On the target, a tryptophan stood on a helix, with leucines beside it and arginines a little further along. An exposed aromatic side chain like that offers a binder a broad, greasy surface, while the arginines call for negative charge. The target was a minor tail protein from the Weiservirinae, a group of bacteriophages, and the binder was an antibody Fv made of a heavy and a light chain. Structures and binding effects alike were calculated; nothing here was measured at the bench.

Target sequence: MAYSKTYRTIVPVEPGTDFDLLLWLTRESFERRAEGDALRIVEFEHRTVSPDDLPPKAAKQLGRPLTDFEWFEFTGVARRA
Starting design, heavy then light chain: VH: EVQLQQSGAELVRPGSSVKISCKGSGYTFTKYKMNWVKQRPGQGLEWIGQINPSNGITNYNGKFKGKATLTADKSSSTAYMQLSSLTSEDSAVYFCASYYETREGVDDFWGQGTSVTVSS VL: DIVLTQSPASLTVSLGQRATISCRASESLDFIDVYQMHWYQQKPGQPPKLLIYRDDRLQSGIPARFSGSGSRTDFTLTINPVEADDVATYYCQQAFFIGSTFGGGTKLEIK

A model of the two together, with the target as the first chain:
């Protein structure tokens, strides 16, 4: 009986961002959510995302052009601990 | 000890500009962003914007674009906010605040506030 | 645009009772899933003081009677039990790497 859950977030990144800290905080957040679900993170990955693939409302929510940022999607797969 | 020391109170006329300062000490000034927050008398907190002192990159609340200009001088560990075209709506206390995020937690530091009074 | 709506705007409780303060974002930033909500206490003439960071983590030096809960768009600050020193205004703050916003505030009084 395999139960799994996937956590996903997309983050705008600008010059000067401490990317190693961002990775750590994102993984820690996924681990905390997984622990609350009685699961543990078994995969953690990130990739770049084209601004063209973001929801149209993203620019309105940020109040800036999406091209001002480099975009990363983080994915965490959690399975039963 | 971390301190954010802000410049003194300002009494200014409508239509003028004011520049207030926030000097950081006791931490690495360029490592974390400096934020600015407005609070009118008896009112809540409003985020104005932030600056990364290491590279000068700013992000503004859209309400304050054209009103506030943020700069930083890393050699003196001082951040500045200039408010332009002042009106009575700009009368408020202005705080600087620095977030200090680490893997162990979050520290944030607040200046004492600078009162700006715009009087016709 | 993200708006944080705090409720109630004003709250009166007896000493030793529970105070519950809500903060709701007008729109979820689903593409920023590591959304961080902070809670601040402010007394007159003072800058805000951080109580809770990253949704539910207690800041160093803050009594354990303060707690945070919630996720994404709906967040709660709980003070239990309320003590006399807790008379203040409380703000939620939504923080991102690139920006921030505050809730409208909740004034806590003791009857």

Residues are numbered sequentially along each chain as shown, not by an antibody scheme. The tryptophan is target Trp24. In the starting design, heavy Arg103 lay against it, while heavy Lys33 formed a salt bridge with target Glu14. The light chain covered the strand from target Tyr7 to Pro12 and paired its Asp33 and Asp56 with target Arg33 and Arg32. Each candidate below was compared with the working design, the best found up to that point.

The first candidate carried one swap in the third heavy-chain loop, Arg103Phe. The arginine had rested on target Trp24. The swap was predicted to be neutral, so the working design stayed as it was. Phe103 kept the tryptophan contact and also met target Asp20 and Leu21. A large aromatic ring can probably cover this greasy patch about as well as arginine's long side chain, though without its charge.

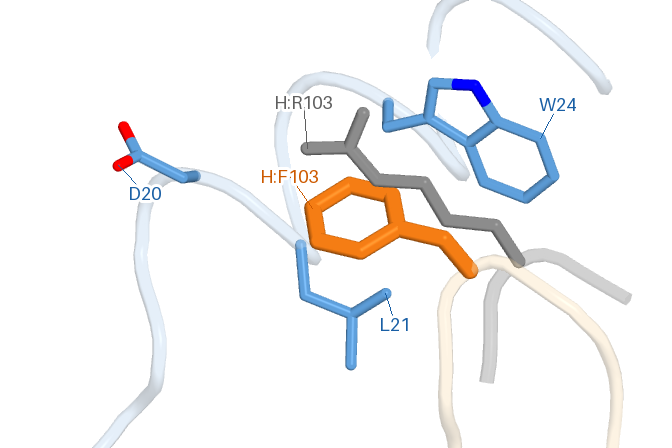
Heavy Arg103Phe, with the old side chain in gray, the new one in orange, and target Asp20, Leu21 and Trp24 in blue. Dashes in these pictures mark polar contacts in a single prediction; the text counts only contacts that most of the models share.

The next candidate moved to the first light-chain loop with Ile32Thr. The isoleucine had sat against target Pro12. By the model, the new version was far more likely to bind, and it became the working design. Thr32 hydrogen-bonded to target Thr9 and touched it too. The binder also shifted: light Asp33 gave up its salt bridge with target Arg33 but paired backbone to backbone with target Arg8, and light Phe31 reached target Pro55. A small polar side chain probably suits polar Thr9, but the shift makes it hard to say how much of the gain was local.

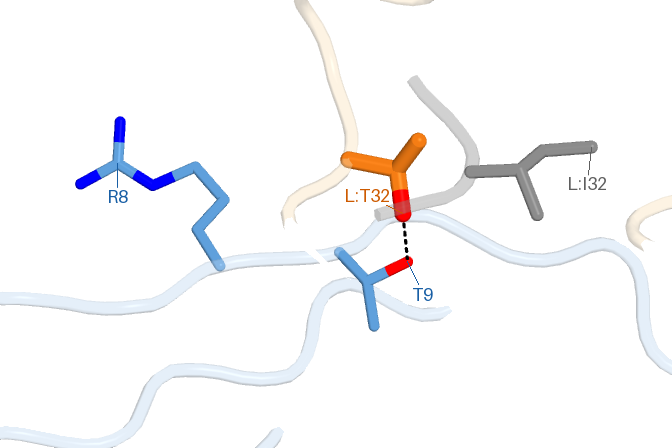
Light Ile32Thr beside target Arg8 and Thr9, with the old binder laid onto the new pose.

Light Leu29, in the same loop, had touched target Gln61. The candidate was Leu29Tyr, and the calculation disfavored it, so Thr32 stayed in a working design that was otherwise unchanged. Tyr29 still met Gln61, so the contacts do not explain the loss.

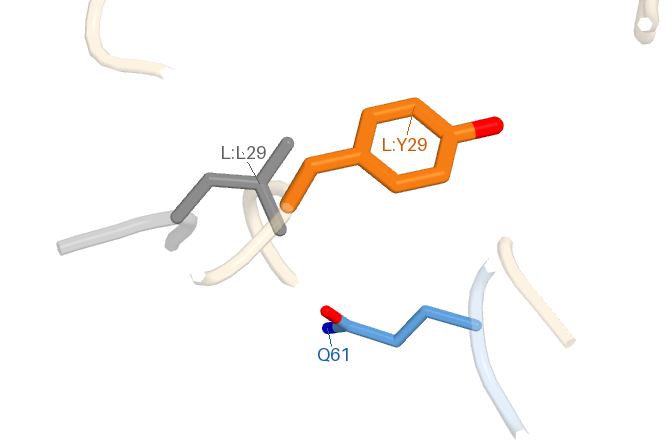
Light Leu29Tyr, shown with target Gln61.

The same leucine, with the same contact to target Gln61, was then exchanged by Leu29Gln. This too was predicted to be deleterious, and the working design was kept. Gln29 held no lasting contact with the target. The loss of leucine's greasy surface may have contributed.

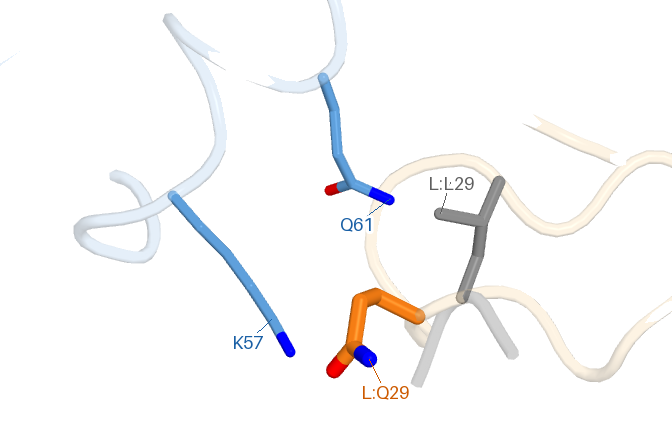
Light Leu29Gln, shown with target Lys57 and Gln61.

Three light-chain swaps came together next: Asp33Leu + Asp56Asn + Ile98Leu. Asp33 had touched target Tyr7 and bonded to the backbone of target Arg8, Asp56 had formed a salt bridge with target Arg32, and Ile98 had lain against target Leu62 and Phe69. The combination was less likely to bind, by the model, and was not carried forward. Leu33 lost its hold on the target, Asn56 only grazed Arg32, and Leu98 met target Glu14 and Phe69. The binder shifted, and light Thr32 lost target Thr9. Removing two negative charges near target arginines is a plausible cause, but no single swap can be blamed.

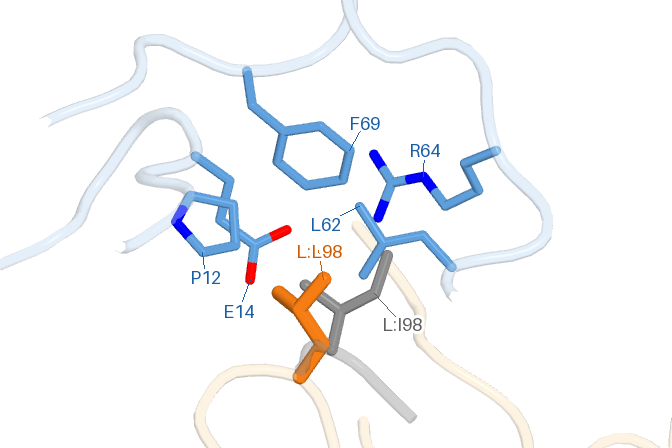
Light Ile98Leu, shown with target Pro12, Glu14, Leu62, Arg64 and Phe69.

Another trio joined the two chains: heavy Tyr100Arg + heavy Glu101Ile + light Phe31Leu. Tyr100 had only brushed target Leu21, Glu101 had touched target Leu25, and Phe31 had covered target Ile10, Pro55 and Lys57. The calculation disfavored this candidate, and the working design stood. Arg100 made no lasting contact, and Ile101 kept Leu25. Leu31 held target Ile10 and met Ala58, but no longer covered Pro55 or Lys57. A smaller side chain at light 31 may have covered less of the site, though the swaps cannot be separated.

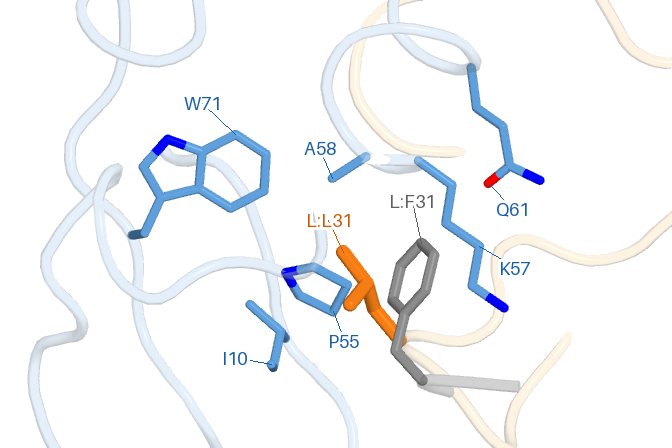
Light Phe31Leu, shown with target Ile10, Pro55, Lys57, Ala58, Gln61 and Trp71.

The following candidate changed only the light chain: Val34Ile + Gln36Tyr + Phe97Pro. Val34 had touched target Thr9, Ser29 and Phe30, Gln36 had made no lasting contact, and Phe97 had lain against target Pro12 and Trp71. Together the swaps were predicted to be beneficial, and all three entered the working design. Ile34 kept its partners and added target Thr26, Tyr36 still stood clear of the target, and Pro97 met target Pro12, Gln61 and Leu62. Nearby, light Phe96 reached target Val11. The slightly larger Ile34 may have filled its pocket better, but the gain belongs to the group.

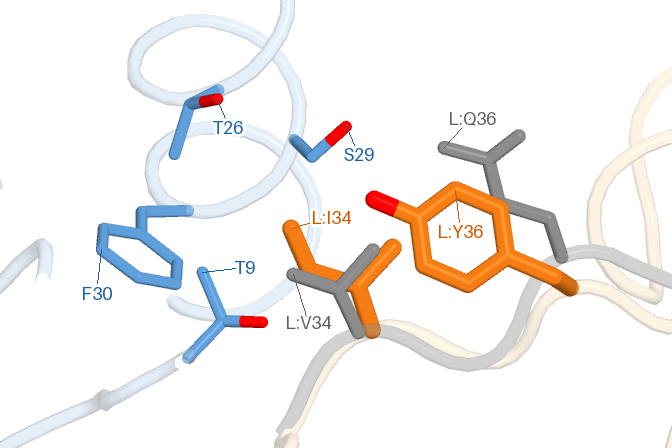
Light Val34Ile and Gln36Tyr, shown with target Thr9, Thr26, Ser29 and Phe30.

Two of these regions came up again in heavy Thr58Ser + light Phe31Ile + light Ile34Leu. Thr58 had just reached target Arg64, Phe31 had spanned target Ile10, Pro55 and Ala58, and Ile34 had touched target Thr9, Thr26, Ser29 and Phe30. By the model this candidate was far less likely to bind, and the working design was unchanged. Ser58 made no lasting contact. Ile31 kept its backbone pairing with target Ile10 and touched Pro55, Ala58 and Trp71, while Leu34 kept only Thr9. The lost contacts around light 34 fit the drop, without proving which swap caused it.

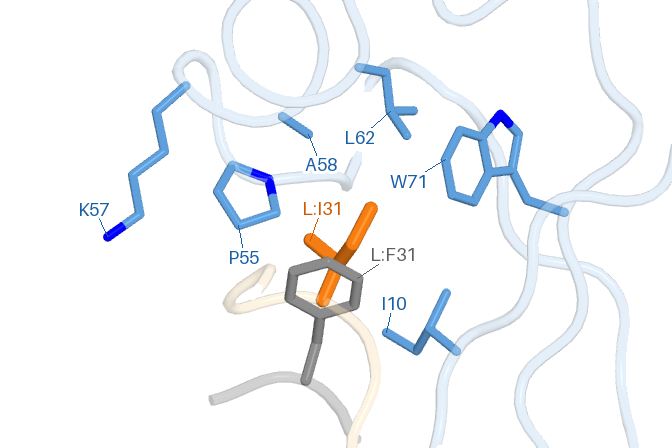
Light Phe31Ile, shown with target Ile10, Pro55, Lys57, Ala58, Leu62 and Trp71.

The next pair was light Tyr35Ile + Gly99Leu. Tyr35 had only grazed target Arg33, and Gly99 had made no lasting contact. The calculation favored the pair, and both swaps were carried forward. Ile35 made no steady contact, but Leu99 paired backbone to backbone with target Gln61 and lay against Gln61, Leu62 and Gly63. Light Glu27 also formed a salt bridge with target Lys60. Leucine offers a greasy side chain that glycine lacks, which probably helped beside Leu62, although the pair was not split.

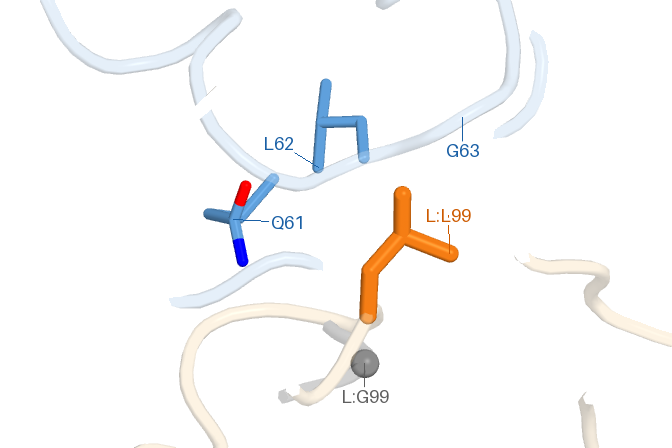
Light Gly99Leu, shown with target Gln61, Leu62 and Gly63.

Then came heavy Glu101Ser + heavy Arg103Leu + light Phe31Leu. Glu101 had touched target Leu25, Arg103 had lain against target Leu21 and Trp24, and Phe31 had met target Ile10, Pro55, Lys57 and Ala58. The trio was predicted to be strongly deleterious, so it was dropped. Ser101 only skimmed Leu21, whereas Leu103 kept both of its partners. The binder shifted, and Leu31 turned up beside target Gln61, Leu62 and Trp71. Its contact with the Ile10 strand was gone, which may have mattered, but the three swaps remain tangled.

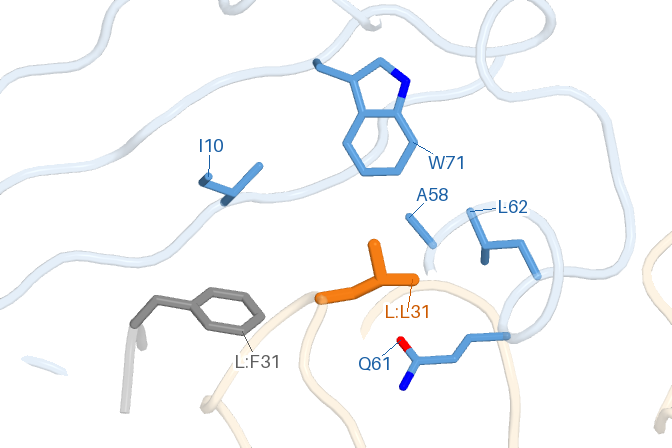
Light Phe31Leu near target Ile10, Ala58, Gln61, Leu62 and Trp71, with the old binder laid onto the new pose.

A single swap in the second light-chain loop followed, Arg57Leu. The arginine had formed a salt bridge with target Glu28 while lying against target Arg32, a like charge. The swap was predicted to be neutral, and the working design kept its arginine. Leu57 touched only Arg32. Losing the attraction to Glu28 may have been offset by easing the repulsion from Arg32.

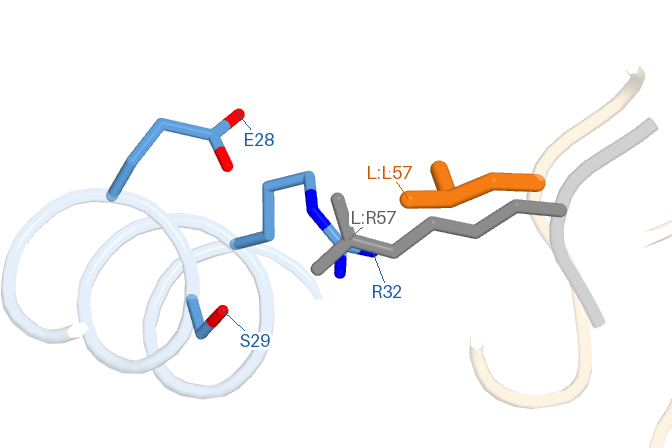
Light Arg57Leu, shown with target Glu28, Ser29 and Arg32.

Heavy Arg103Leu was then tried alone. The arginine had touched target Leu21 and Trp24. By the model, the candidate was far less likely to bind, and Arg103 stayed. Leu103 kept Trp24 but lost Leu21, and at a distance light Ile2 let go of target Gln61. Leucine's shorter side chain probably covers less of the helix than arginine or a large aromatic ring.

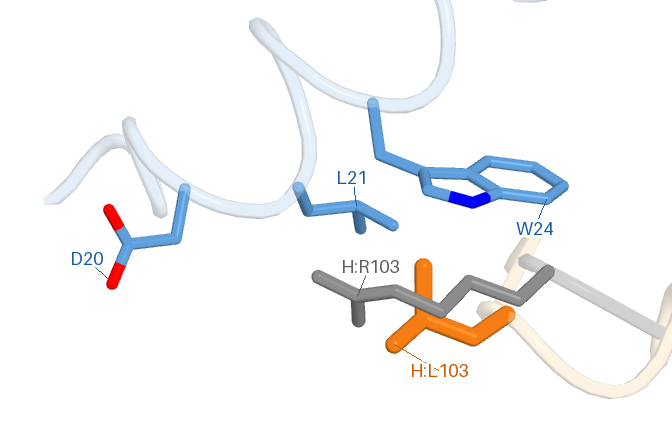
Heavy Arg103Leu, shown with target Asp20, Leu21 and Trp24.

The next candidate combined heavy Thr102Met + heavy Arg103Val + light Ile34Phe. Thr102 had lightly touched target Leu21, Trp24 and Leu25, Arg103 had covered Leu21 and Trp24, and Ile34 had met target Thr9, Ser29 and Phe30. The calculation strongly disfavored it, leaving the working design in place. Met102 grazed Leu21 alone, Val103 kept only Trp24, and Phe34 swapped Ser29 for target Arg33. Small Val103 probably covered less of the helix, but the other swaps may have contributed.

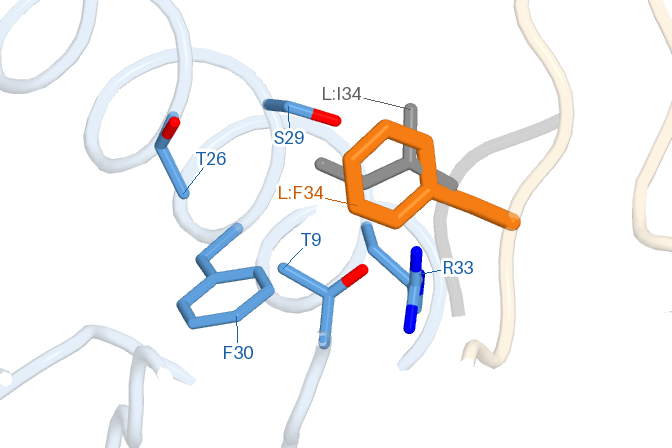
Light Ile34Phe, shown with target Thr9, Thr26, Ser29, Phe30 and Arg33.

Heavy Thr102Ser tested the neighboring position by itself. The threonine had lightly touched target Leu21, Trp24 and Leu25. The swap was predicted to be deleterious, and the threonine was kept. Ser102 made the same light touches, so its own contacts do not account for the result. Light Ile2 did lose target Gln61, while light Asp30 gained a salt bridge with target Lys57.

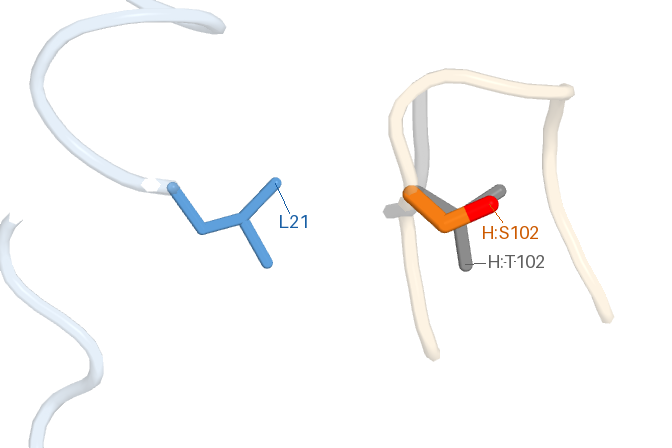
Heavy Thr102Ser, shown with target Leu21.

Light Phe31Pro was another single swap. Phe31 had paired with the backbone of target Ile10 and covered Ile10, Pro55, Lys57 and Ala58. The candidate was far less likely to bind, by the model, and the phenylalanine remained. Pro31 touched only Ile10 and target Trp71, and the backbone pairing was gone. Proline has no backbone N-H and a much smaller side chain, either of which could explain the drop.

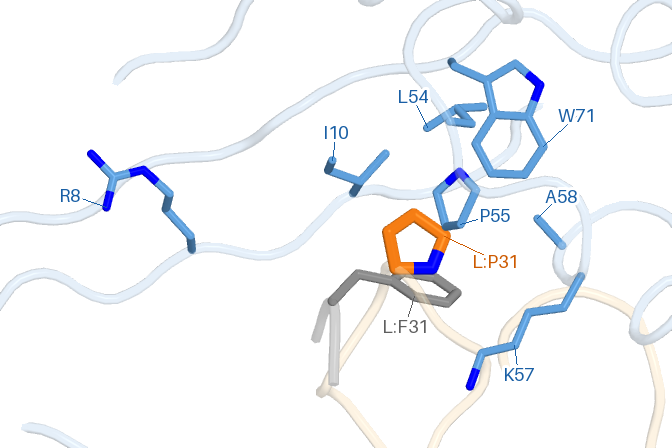
Light Phe31Pro, shown with target Arg8, Ile10, Leu54, Pro55, Lys57, Ala58 and Trp71.

The last candidate was heavy Arg103Tyr + light Phe31Val + light Asp56Ala. Arg103 had touched target Leu21 and Trp24, Phe31 had covered target Ile10, Pro55, Lys57 and Ala58, and Asp56 had held target Arg32 in a salt bridge. It was predicted to be strongly deleterious, and the working design stood. Tyr103 kept both partners, but Val31 scarcely reached Ile10 and Ala56 touched nothing. The loss of an aromatic ring and a negative charge fits the result, with their shares unknown.

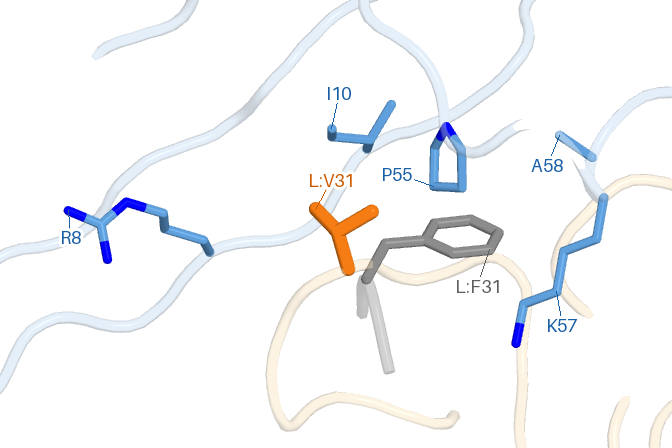
Light Phe31Val, shown with target Arg8, Ile10, Pro55, Lys57 and Ala58.

The best design was therefore the one from the Tyr35Ile + Gly99Leu pair, which also carried Ile32Thr and Val34Ile + Gln36Tyr + Phe97Pro, all in the light chain. It was predicted to bind far better than the start.

Best design, heavy then light chain: VH: EVQLQQSGAELVRPGSSVKISCKGSGYTFTKYKMNWVKQRPGQGLEWIGQINPSNGITNYNGKFKGKATLTADKSSSTAYMQLSSLTSEDSAVYFCASYYETREGVDDFWGQGTSVTVSS VL: DIVLTQSPASLTVSLGQRATISCRASESLDFTDIIYMHWYQQKPGQPPKLLIYRDDRLQSGIPARFSGSGSRTDFTLTINPVEADDVATYYCQQAFPILSTFGGGTKLEIK

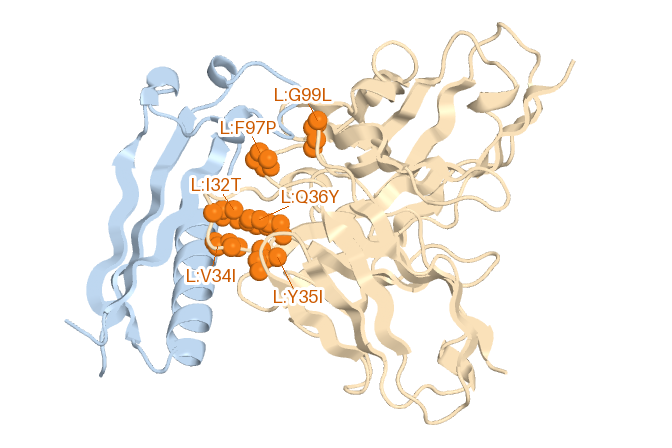
The whole complex, with the target in pale blue, the binder in pale orange, and side chains that differ from the start as orange spheres.

For this target, the predictions favored a long or broad side chain at heavy 103, over target Leu21 and Trp24. Arginine served well and phenylalanine matched it in the starting design, but leucine alone was costly in the later one. At heavy 102, threonine was preferred to serine, for reasons the contacts do not show.

In the light chain, position 31 appeared to want phenylalanine, spread over target Ile10, Pro55, Lys57 and Ala58. Proline alone was strongly disfavored, and leucine, isoleucine and valine appeared only in losing combinations. Position 32 favored small, polar threonine beside target Thr9, and position 29 favored leucine over tyrosine or glutamine. Isoleucine at 34 came in with a winning group, while leucine and phenylalanine there appeared only in losing ones.

Negative charge at light 33 and 56, near target Arg8, Arg32 and Arg33, looked worth keeping, though neither aspartate was tested alone. Pro97 and Leu99, around target Gln61 and Leu62, arrived in favored combinations, so their separate value is unsettled. Light 57 seemed tolerant, with arginine and leucine about equal. Overall, the predictions favored broad cover over the tryptophan helix, an aromatic ring against the Ile10 strand, and acids facing the arginines. They advised against shrinking heavy 103 to leucine or placing proline at light 31.